# Interface mutations in an antibody Fv against a bacterial DUF4926 domain-containing protein

Target, the DUF4926 domain-containing protein: MNFELYQRVALNRDLNEYQLKKGDVATLIDFVPHPSNGSEGCVLEVFSATGESIAVVIVPMTDIEPLKNNEILSVRSLVEI

Starting antibody Fv: VH: QVQLQESGPGLVKPSETLSLTCTVSGFSVSRALWHWVRQAPGKGLEWLGVILGNGYTKYNTPFTSRLTISVDTSKNQFSLKLSSVTAADTAVYYCARQHSLYLDHWGQGTLVTVSS VL: EIVLTQSPDFQSVTPKEKVTITCRASQSVLKAIHWYQQKPDQSPKLLIKHTSTLASGIPSRFSGSGSGTDFTLTINSLEAEDAATYYCQQNRGQRLTFGQGTKLEIK

Modelled complex:
Amino acid sequence: MNFELYQRVALNRDLNEYQLKKGDVATLIDFVPHPSNGSEGCVLEVFSATGESIAVVIVPMTDIEPLKNNEILSVRSLVEI
Amino acid sequence: QVQLQESGPGLVKPSETLSLTCTVSGFSVSRALWHWVRQAPGKGLEWLGVILGNGYTKYNTPFTSRLTISVDTSKNQFSLKLSSVTAADTAVYYCARQHSLYLDHWGQGTLVTVSS
Amino acid sequence: EIVLTQSPDFQSVTPKEKVTITCRASQSVLKAIHWYQQKPDQSPKLLIKHTSTLASGIPSRFSGSGSGTDFTLTINSLEAEDAATYYCQQNRGQRLTFGQGTKLEIK
Repeated sequence: MNFELYQRVALNRDLNEYQLKKGDVATLIDFVPHPSNGSEGCVLEVFSATGESIAVVIVPMTDIEPLKNNEILSVRSLVEI
Repeated sequence: QVQLQESGPGLVKPSETLSLTCTVSGFSVSRALWHWVRQAPGKGLEWLGVILGNGYTKYNTPFTSRLTISVDTSKNQFSLKLSSVTAADTAVYYCARQHSLYLDHWGQGTLVTVSS
Repeated sequence: EIVLTQSPDFQSVTPKEKVTITCRASQSVLKAIHWYQQKPDQSPKLLIKHTSTLASGIPSRFSGSGSGTDFTLTINSLEAEDAATYYCQQNRGQRLTFGQGTKLEIK
């Protein structure tokens, strides 16, 4: 699956170390080698619903999926970050 | 409310290492990309590099052999070391936070002069 | 590397004039051009993000437009406090780059 820089993507699994959940939306801001010697990774920026930057994280490309035209975004409240 | 402040020696001798620290308040250094940018007297802005709190770095091509950017999460700081300096490295050095694709918060800058 | 070329390098301007500064990218950056204002002896300050969105607290006399490779910053009815150097910036390539700067001085 090919992703483009600055594409919005969704997490396809929970990232408990960052208190992020499957379905959370982020912006892909770079491609990098994964820090654990895995496959290619990506740098994601996660924003709150009001546009504040919450975190920048690195995940494997396999942890993201594209947003689909049959999906509607919803909100969840954060447990304190 | 995010604030950045550069600190370090203002005078560095040629061939030595320039070392600066940026202290961040109001935001965790581990949660963003952090940049160093410099400006030689009378010149434009020159991007040096970027770091993420987990150690991901990217350096501008002319500096890859001399530049190290590092982060200290316990002090909420990130730092720059530029080795083998010459008079051409005399500049005001800024630290900055990235938001999206732009730099939304800047330190006040610190002048570093490279002189014998 | 994406090179940003600004025009003009320098302009002496009269208050109340409309001023236009251009930024040309060597490759398409879509709408990912950002503008900074730097007054003498100060840090750069974010002015416009994503081509046309004003940063918080920026007066409405500033505006931006463009797409792809050609972008403009416009100051509608220049004020004396707008004397500064202006930089465009991109971060869509592998390295962040700035334009060379455009200095505005008041006559």

Heavy- and light-chain residues carry the prefixes H: and L:, and target residues have none. Numbering is sequential along each chain, not by an antibody scheme. Every structure and effect on binding reported here is computed, not measured.

The site combines hydrophobic strand residues, including Tyr6, Val32, Phe47, Val56 and Ile58, with the acidic Asp30 and Glu45 and neighbouring loops. All three heavy-chain CDRs engage it, with H:Lys58 forming a salt bridge to Asp30, while CDR-L3 meets Tyr6. Each mutant is made from and compared with the baseline, the best design so far.

## The heavy-chain contact surface

H:Arg31Ile replaces a CDR-H1 residue whose backbone hydrogen-bonds to that of Val56. When it is modelled, the complex is destabilized. The Fv binds in a different pose, with the isoleucine against Glu17. A branched hydrocarbon probably suits this polar edge less well than a flexible, charged side chain.

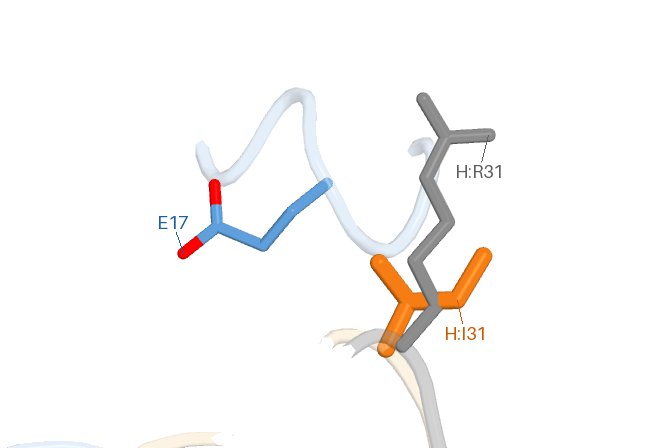
H:Arg31Ile near Glu17, with the old binder overlaid on the new pose, the old side chain gray, the new one orange and the target blue. The close-ups each come from a single predicted structure, whose polar contacts are dashed; the text follows the consensus of the predictions, so the two can differ.

H:Leu52Trp enlarges a CDR-H2 residue that rests on Val56 and Ile58. If it is introduced, binding is predicted to weaken sharply. No reliable binding mode emerges, suggesting that the rigid indole cannot fit where leucine does.

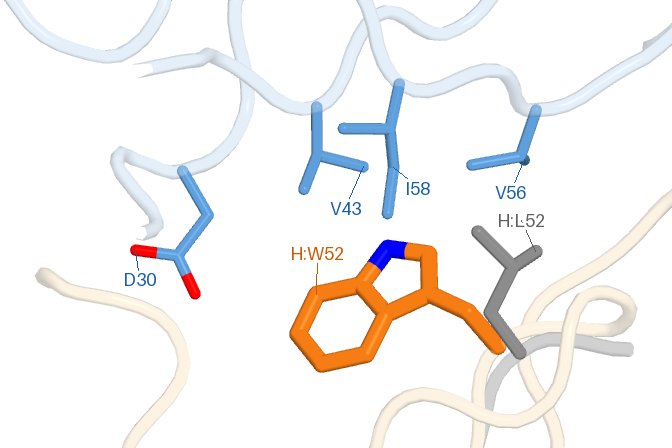
H:Leu52Trp overlaid on the baseline pose, with Asp30, Val43, Val56 and Ile58.

H:Leu101Met alters the CDR-H3 contact with Tyr6. With this mutation, the Fv may well bind less avidly, according to the prediction. Its placement becomes uncertain, perhaps because flexible methionine supports the ring less firmly than branched leucine.

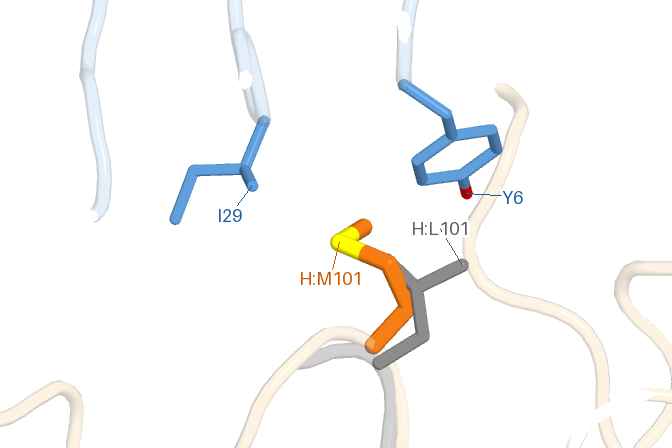
H:Leu101Met beside Tyr6 and Ile29.

H:Leu33Gln puts an amide where CDR-H1 has a hydrophobic contact with Val56. Relative to the baseline, it is predicted to be roughly neutral for binding, and it is not retained. In an altered pose, glutamine lies against Tyr18 and hydrogen-bonds to the backbone of Val56 and Ile58, which may offset the lost leucine packing.

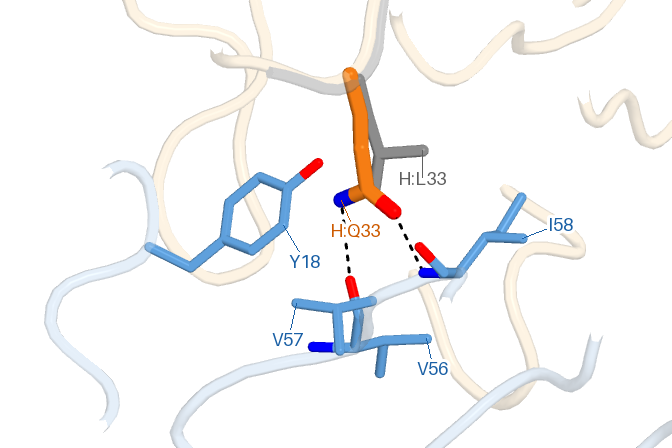
H:Leu33Gln with Tyr18, Val56, Val57 and Ile58, the old binder overlaid on the new pose.

H:Tyr56Ser removes a CDR-H2 side chain that covers Val32 and Ile58 and hydrogen-bonds to Asp30. The mutant's computed affinity appears far lower than the baseline's. The complex is poorly defined. Serine keeps a hydroxyl but presumably lacks both the reach and the packing surface of tyrosine.

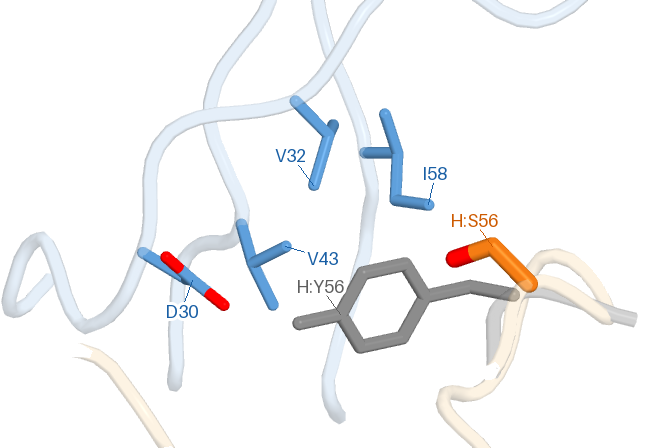
H:Tyr56Ser overlaid on the baseline pose, with Asp30, Val32, Val43 and Ile58.

H:Tyr56Trp offers the same target residues a larger aromatic ring. When it is modelled, the complex is strongly destabilized. Again no orientation is dependable. Together, the two substitutions suggest that this position needs tyrosine's particular combination of ring size and terminal hydroxyl.

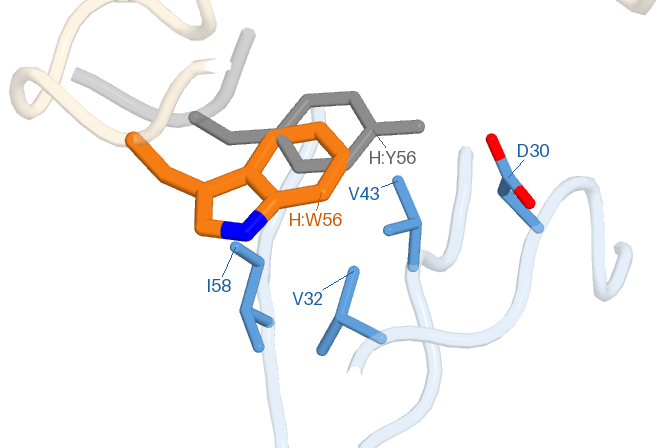
H:Tyr56Trp among Asp30, Val32, Val43 and Ile58.

H:Ser100Val changes a CDR-H3 residue whose backbone hydrogen-bonds to Glu45. If valine is introduced, binding is expected to weaken greatly. The Fv cannot be placed with confidence. Branching so close to the main chain may crowd the approach to Glu45.

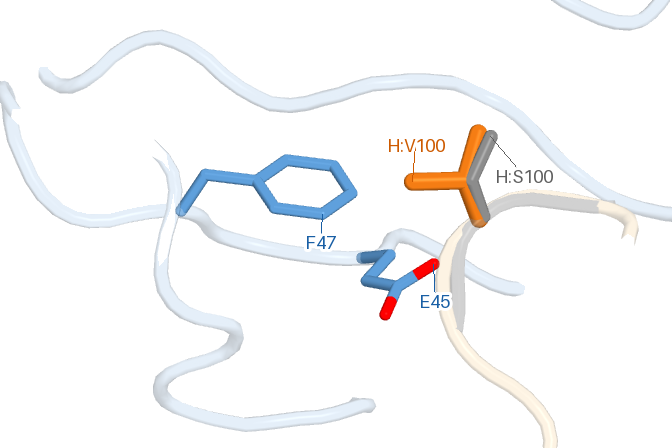
H:Ser100Val overlaid on the baseline pose, with Glu45 and Phe47.

H:Phe27Val shrinks a CDR-H1 residue that only grazes Ser53 and Ile54. With it, the modelled Fv may well bind far less avidly. No clear pose results. Such marginal contacts do not explain the loss, but the phenyl ring may support the loop's own shape.

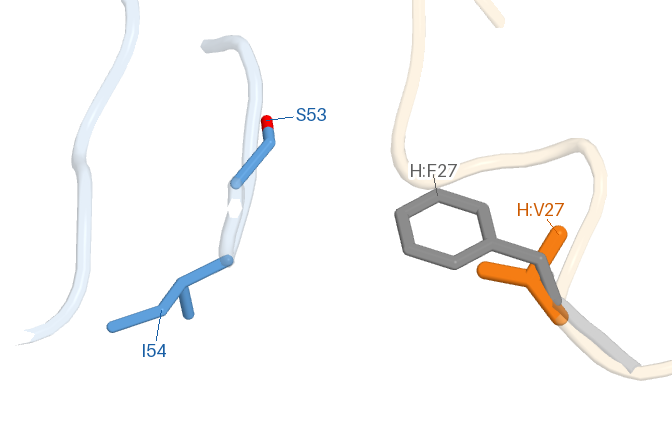
H:Phe27Val overlaid on the baseline pose, with Ser53 and Ile54.

## The Tyr6 and Val56 patches

L:Arg92Tyr, still made from the starting design, replaces a CDR-L3 residue lying against Tyr6. The prediction is that it likely benefits binding, and it becomes the baseline. The tyrosine keeps the packing and adds a hydrogen bond from its backbone to Tyr6. Contact between the aromatic side chains may seat the loop more favorably.

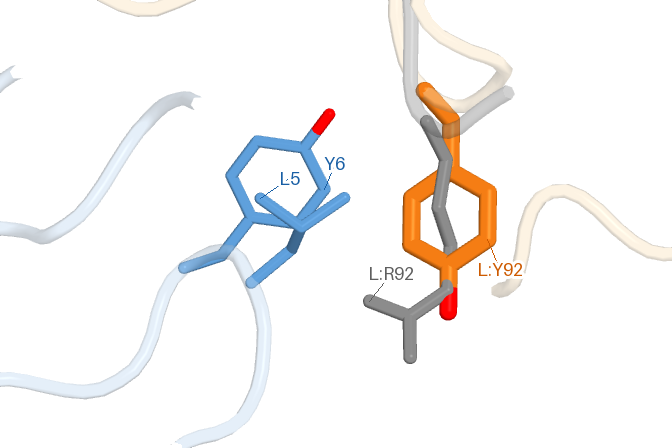
L:Arg92Tyr beside Leu5 and Tyr6.

H:Leu33Ala trims the CDR-H1 side chain that meets Val56. Seemingly, the mutant's predicted affinity is far lower than that of the new baseline. Its binding mode is unresolved. Alanine probably gives up leucine's packing without the compensating hydrogen bonds available to glutamine.

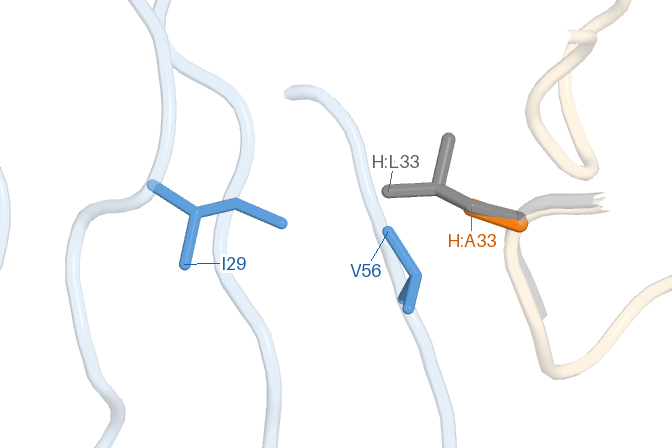
H:Leu33Ala overlaid on the baseline pose, with Ile29 and Val56.

H:Leu52Arg places a charge at the contact with Val56 and Ile58. When it is modelled, the stability of the complex is essentially unaffected, and leucine stays. The pose changes, with arginine lying along Ile54 and hydrogen-bonding to its backbone. Unlike tryptophan, it may be flexible enough to find alternative contacts.

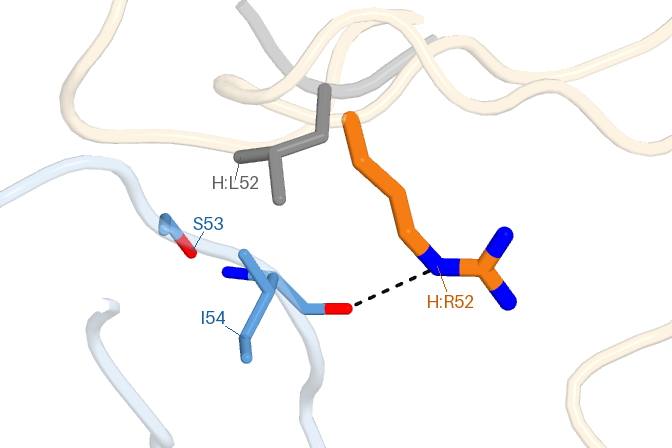
H:Leu52Arg with Ser53 and Ile54, the old binder overlaid on the new pose.

## The light-chain loops and adjoining heavy-chain contacts

L:Val29Glu changes a CDR-L1 residue with no persistent target contact. If it is introduced, binding is predicted to improve greatly, and it joins L:Arg92Tyr in the baseline. Glutamate makes no lasting contact either, but the contacts of CDR-L3 change. L:Tyr92 now reaches Leu5, L:Gln94 meets Asp30, and the backbone hydrogen bond to Tyr6 passes from L:Tyr92 to L:Gly93. The effect is probably indirect, with CDR-L1 influencing how its neighbouring loop sits.

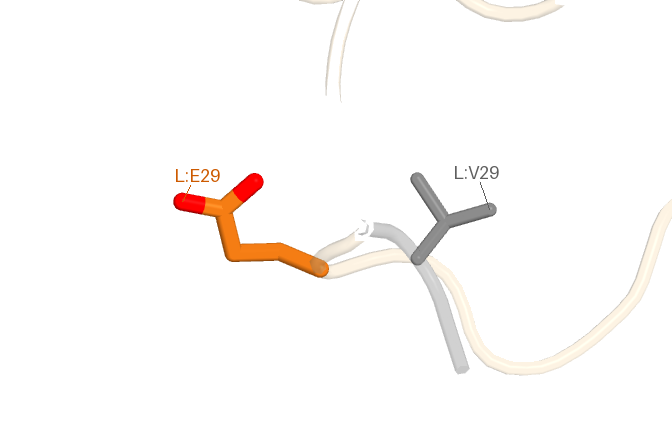
L:Val29Glu, with no target residue close enough to be drawn.

H:Ser100Lys lengthens a residue that now touches Phe47 as well as bonding to Glu45 through its backbone. With lysine, the Fv is expected to bind much less avidly. The Phe47 contact survives, but the hydrogen bond is lost despite the complementary charge. As with valine, extra bulk seems to prevent a close backbone approach.

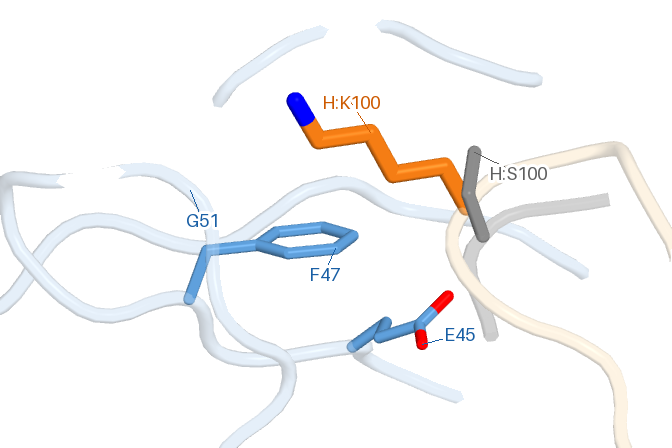
H:Ser100Lys with Glu45, Phe47 and Gly51.

L:Thr53Glu adds an acid at a CDR-L2 position that does not consistently touch the target. It is likely neutral for predicted binding and is not carried forward. Glutamate also finds no steady partner, suggesting that the gain from L:Val29Glu depends on its location more than on net charge.

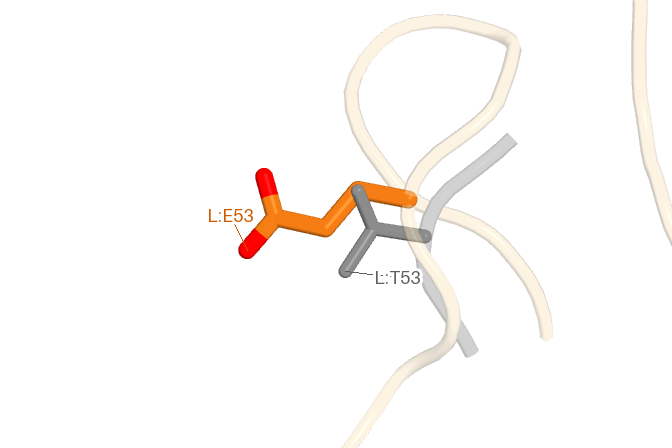
L:Thr53Glu, with no target residue near enough to be shown.

L:Gln94Asn shortens the CDR-L3 amide that rests on Asp30. The mutant's computed affinity appears higher, and it becomes the baseline. Asparagine only brushes Ile29 and Asp30, and L:Asn91 loses its backbone hydrogen bond to Tyr6. However, H:Arg31 gains packing against Tyr18 and a hydrogen bond to Gln19. The shorter side chain may let the Fv settle toward that target loop.

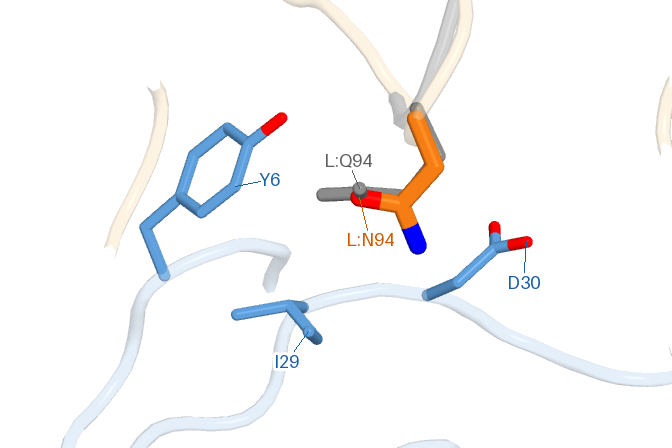
L:Gln94Asn with Tyr6, Ile29 and Asp30.

H:Leu33Trp enlarges the CDR-H1 residue in contact with Val56. When it is modelled, the complex is markedly destabilized. The indole reaches Ile29, Val43 and Val56, while H:His99 and L:Asn94 gain hydrogen bonds to the backbones of Ser53 and Ile29, respectively. Yet H:Arg31 loses Tyr18 and Gln19, and H:Tyr56 loses its hydrogen bond to Asp30. The ring probably acts as a wedge, displacing contacts worth more than those it adds.

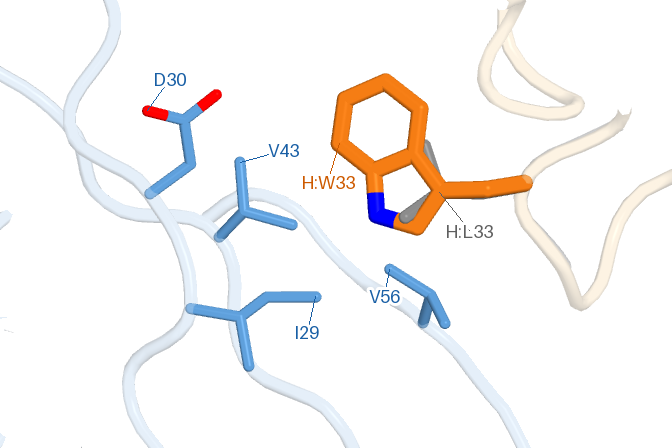
H:Leu33Trp with Ile29, Asp30, Val43 and Val56.

## The whole interface

The best design carries L:Val29Glu/L:Arg92Tyr/L:Gln94Asn. Its interface is modelled with confidence, and its predicted binding is far better than that of the starting Fv.

Final sequence: VH: QVQLQESGPGLVKPSETLSLTCTVSGFSVSRALWHWVRQAPGKGLEWLGVILGNGYTKYNTPFTSRLTISVDTSKNQFSLKLSSVTAADTAVYYCARQHSLYLDHWGQGTLVTVSS VL: EIVLTQSPDFQSVTPKEKVTITCRASQSELKAIHWYQQKPDQSPKLLIKHTSTLASGIPSRFSGSGSGTDFTLTINSLEAEDAATYYCQQNYGNRLTFGQGTKLEIK

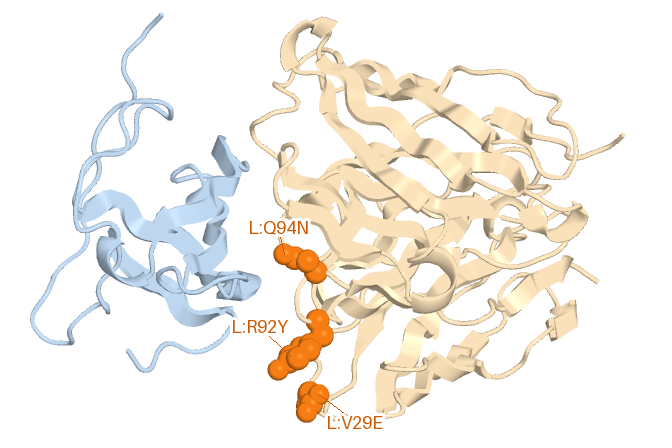
The final complex, with the target pale blue, the binder pale orange and side chains that differ from the start as orange spheres.

The predictions favor medium-sized hydrophobic side chains over Val56 and Ile58, supplied by H:Leu33 and H:Leu52, with H:Tyr56 and H:Lys58 engaging Asp30. They also favor an aromatic ring at H:Phe27 and a long polar side chain at H:Arg31, facing Tyr18 and Gln19. In CDR-H3, the small H:Ser100 brings its backbone to Glu45, while H:His99 covers Phe47, Glu52 and Ser53. Tyr6 is best served by H:Leu101, an aromatic L:Tyr92 and the backbone of L:Gly93. L:Glu29 and L:Asn94 appear to help indirectly.

The changes to avoid, on these predictions, are tryptophan on the hydrophobic strand patch, truncation of its packing partners and added bulk at H:Ser100. Long polar replacements for H:Leu33 or H:Leu52 merely change the pose without a gain. The favored approach preserves the heavy-chain contacts and adjusts the light chain in and around CDR-L3.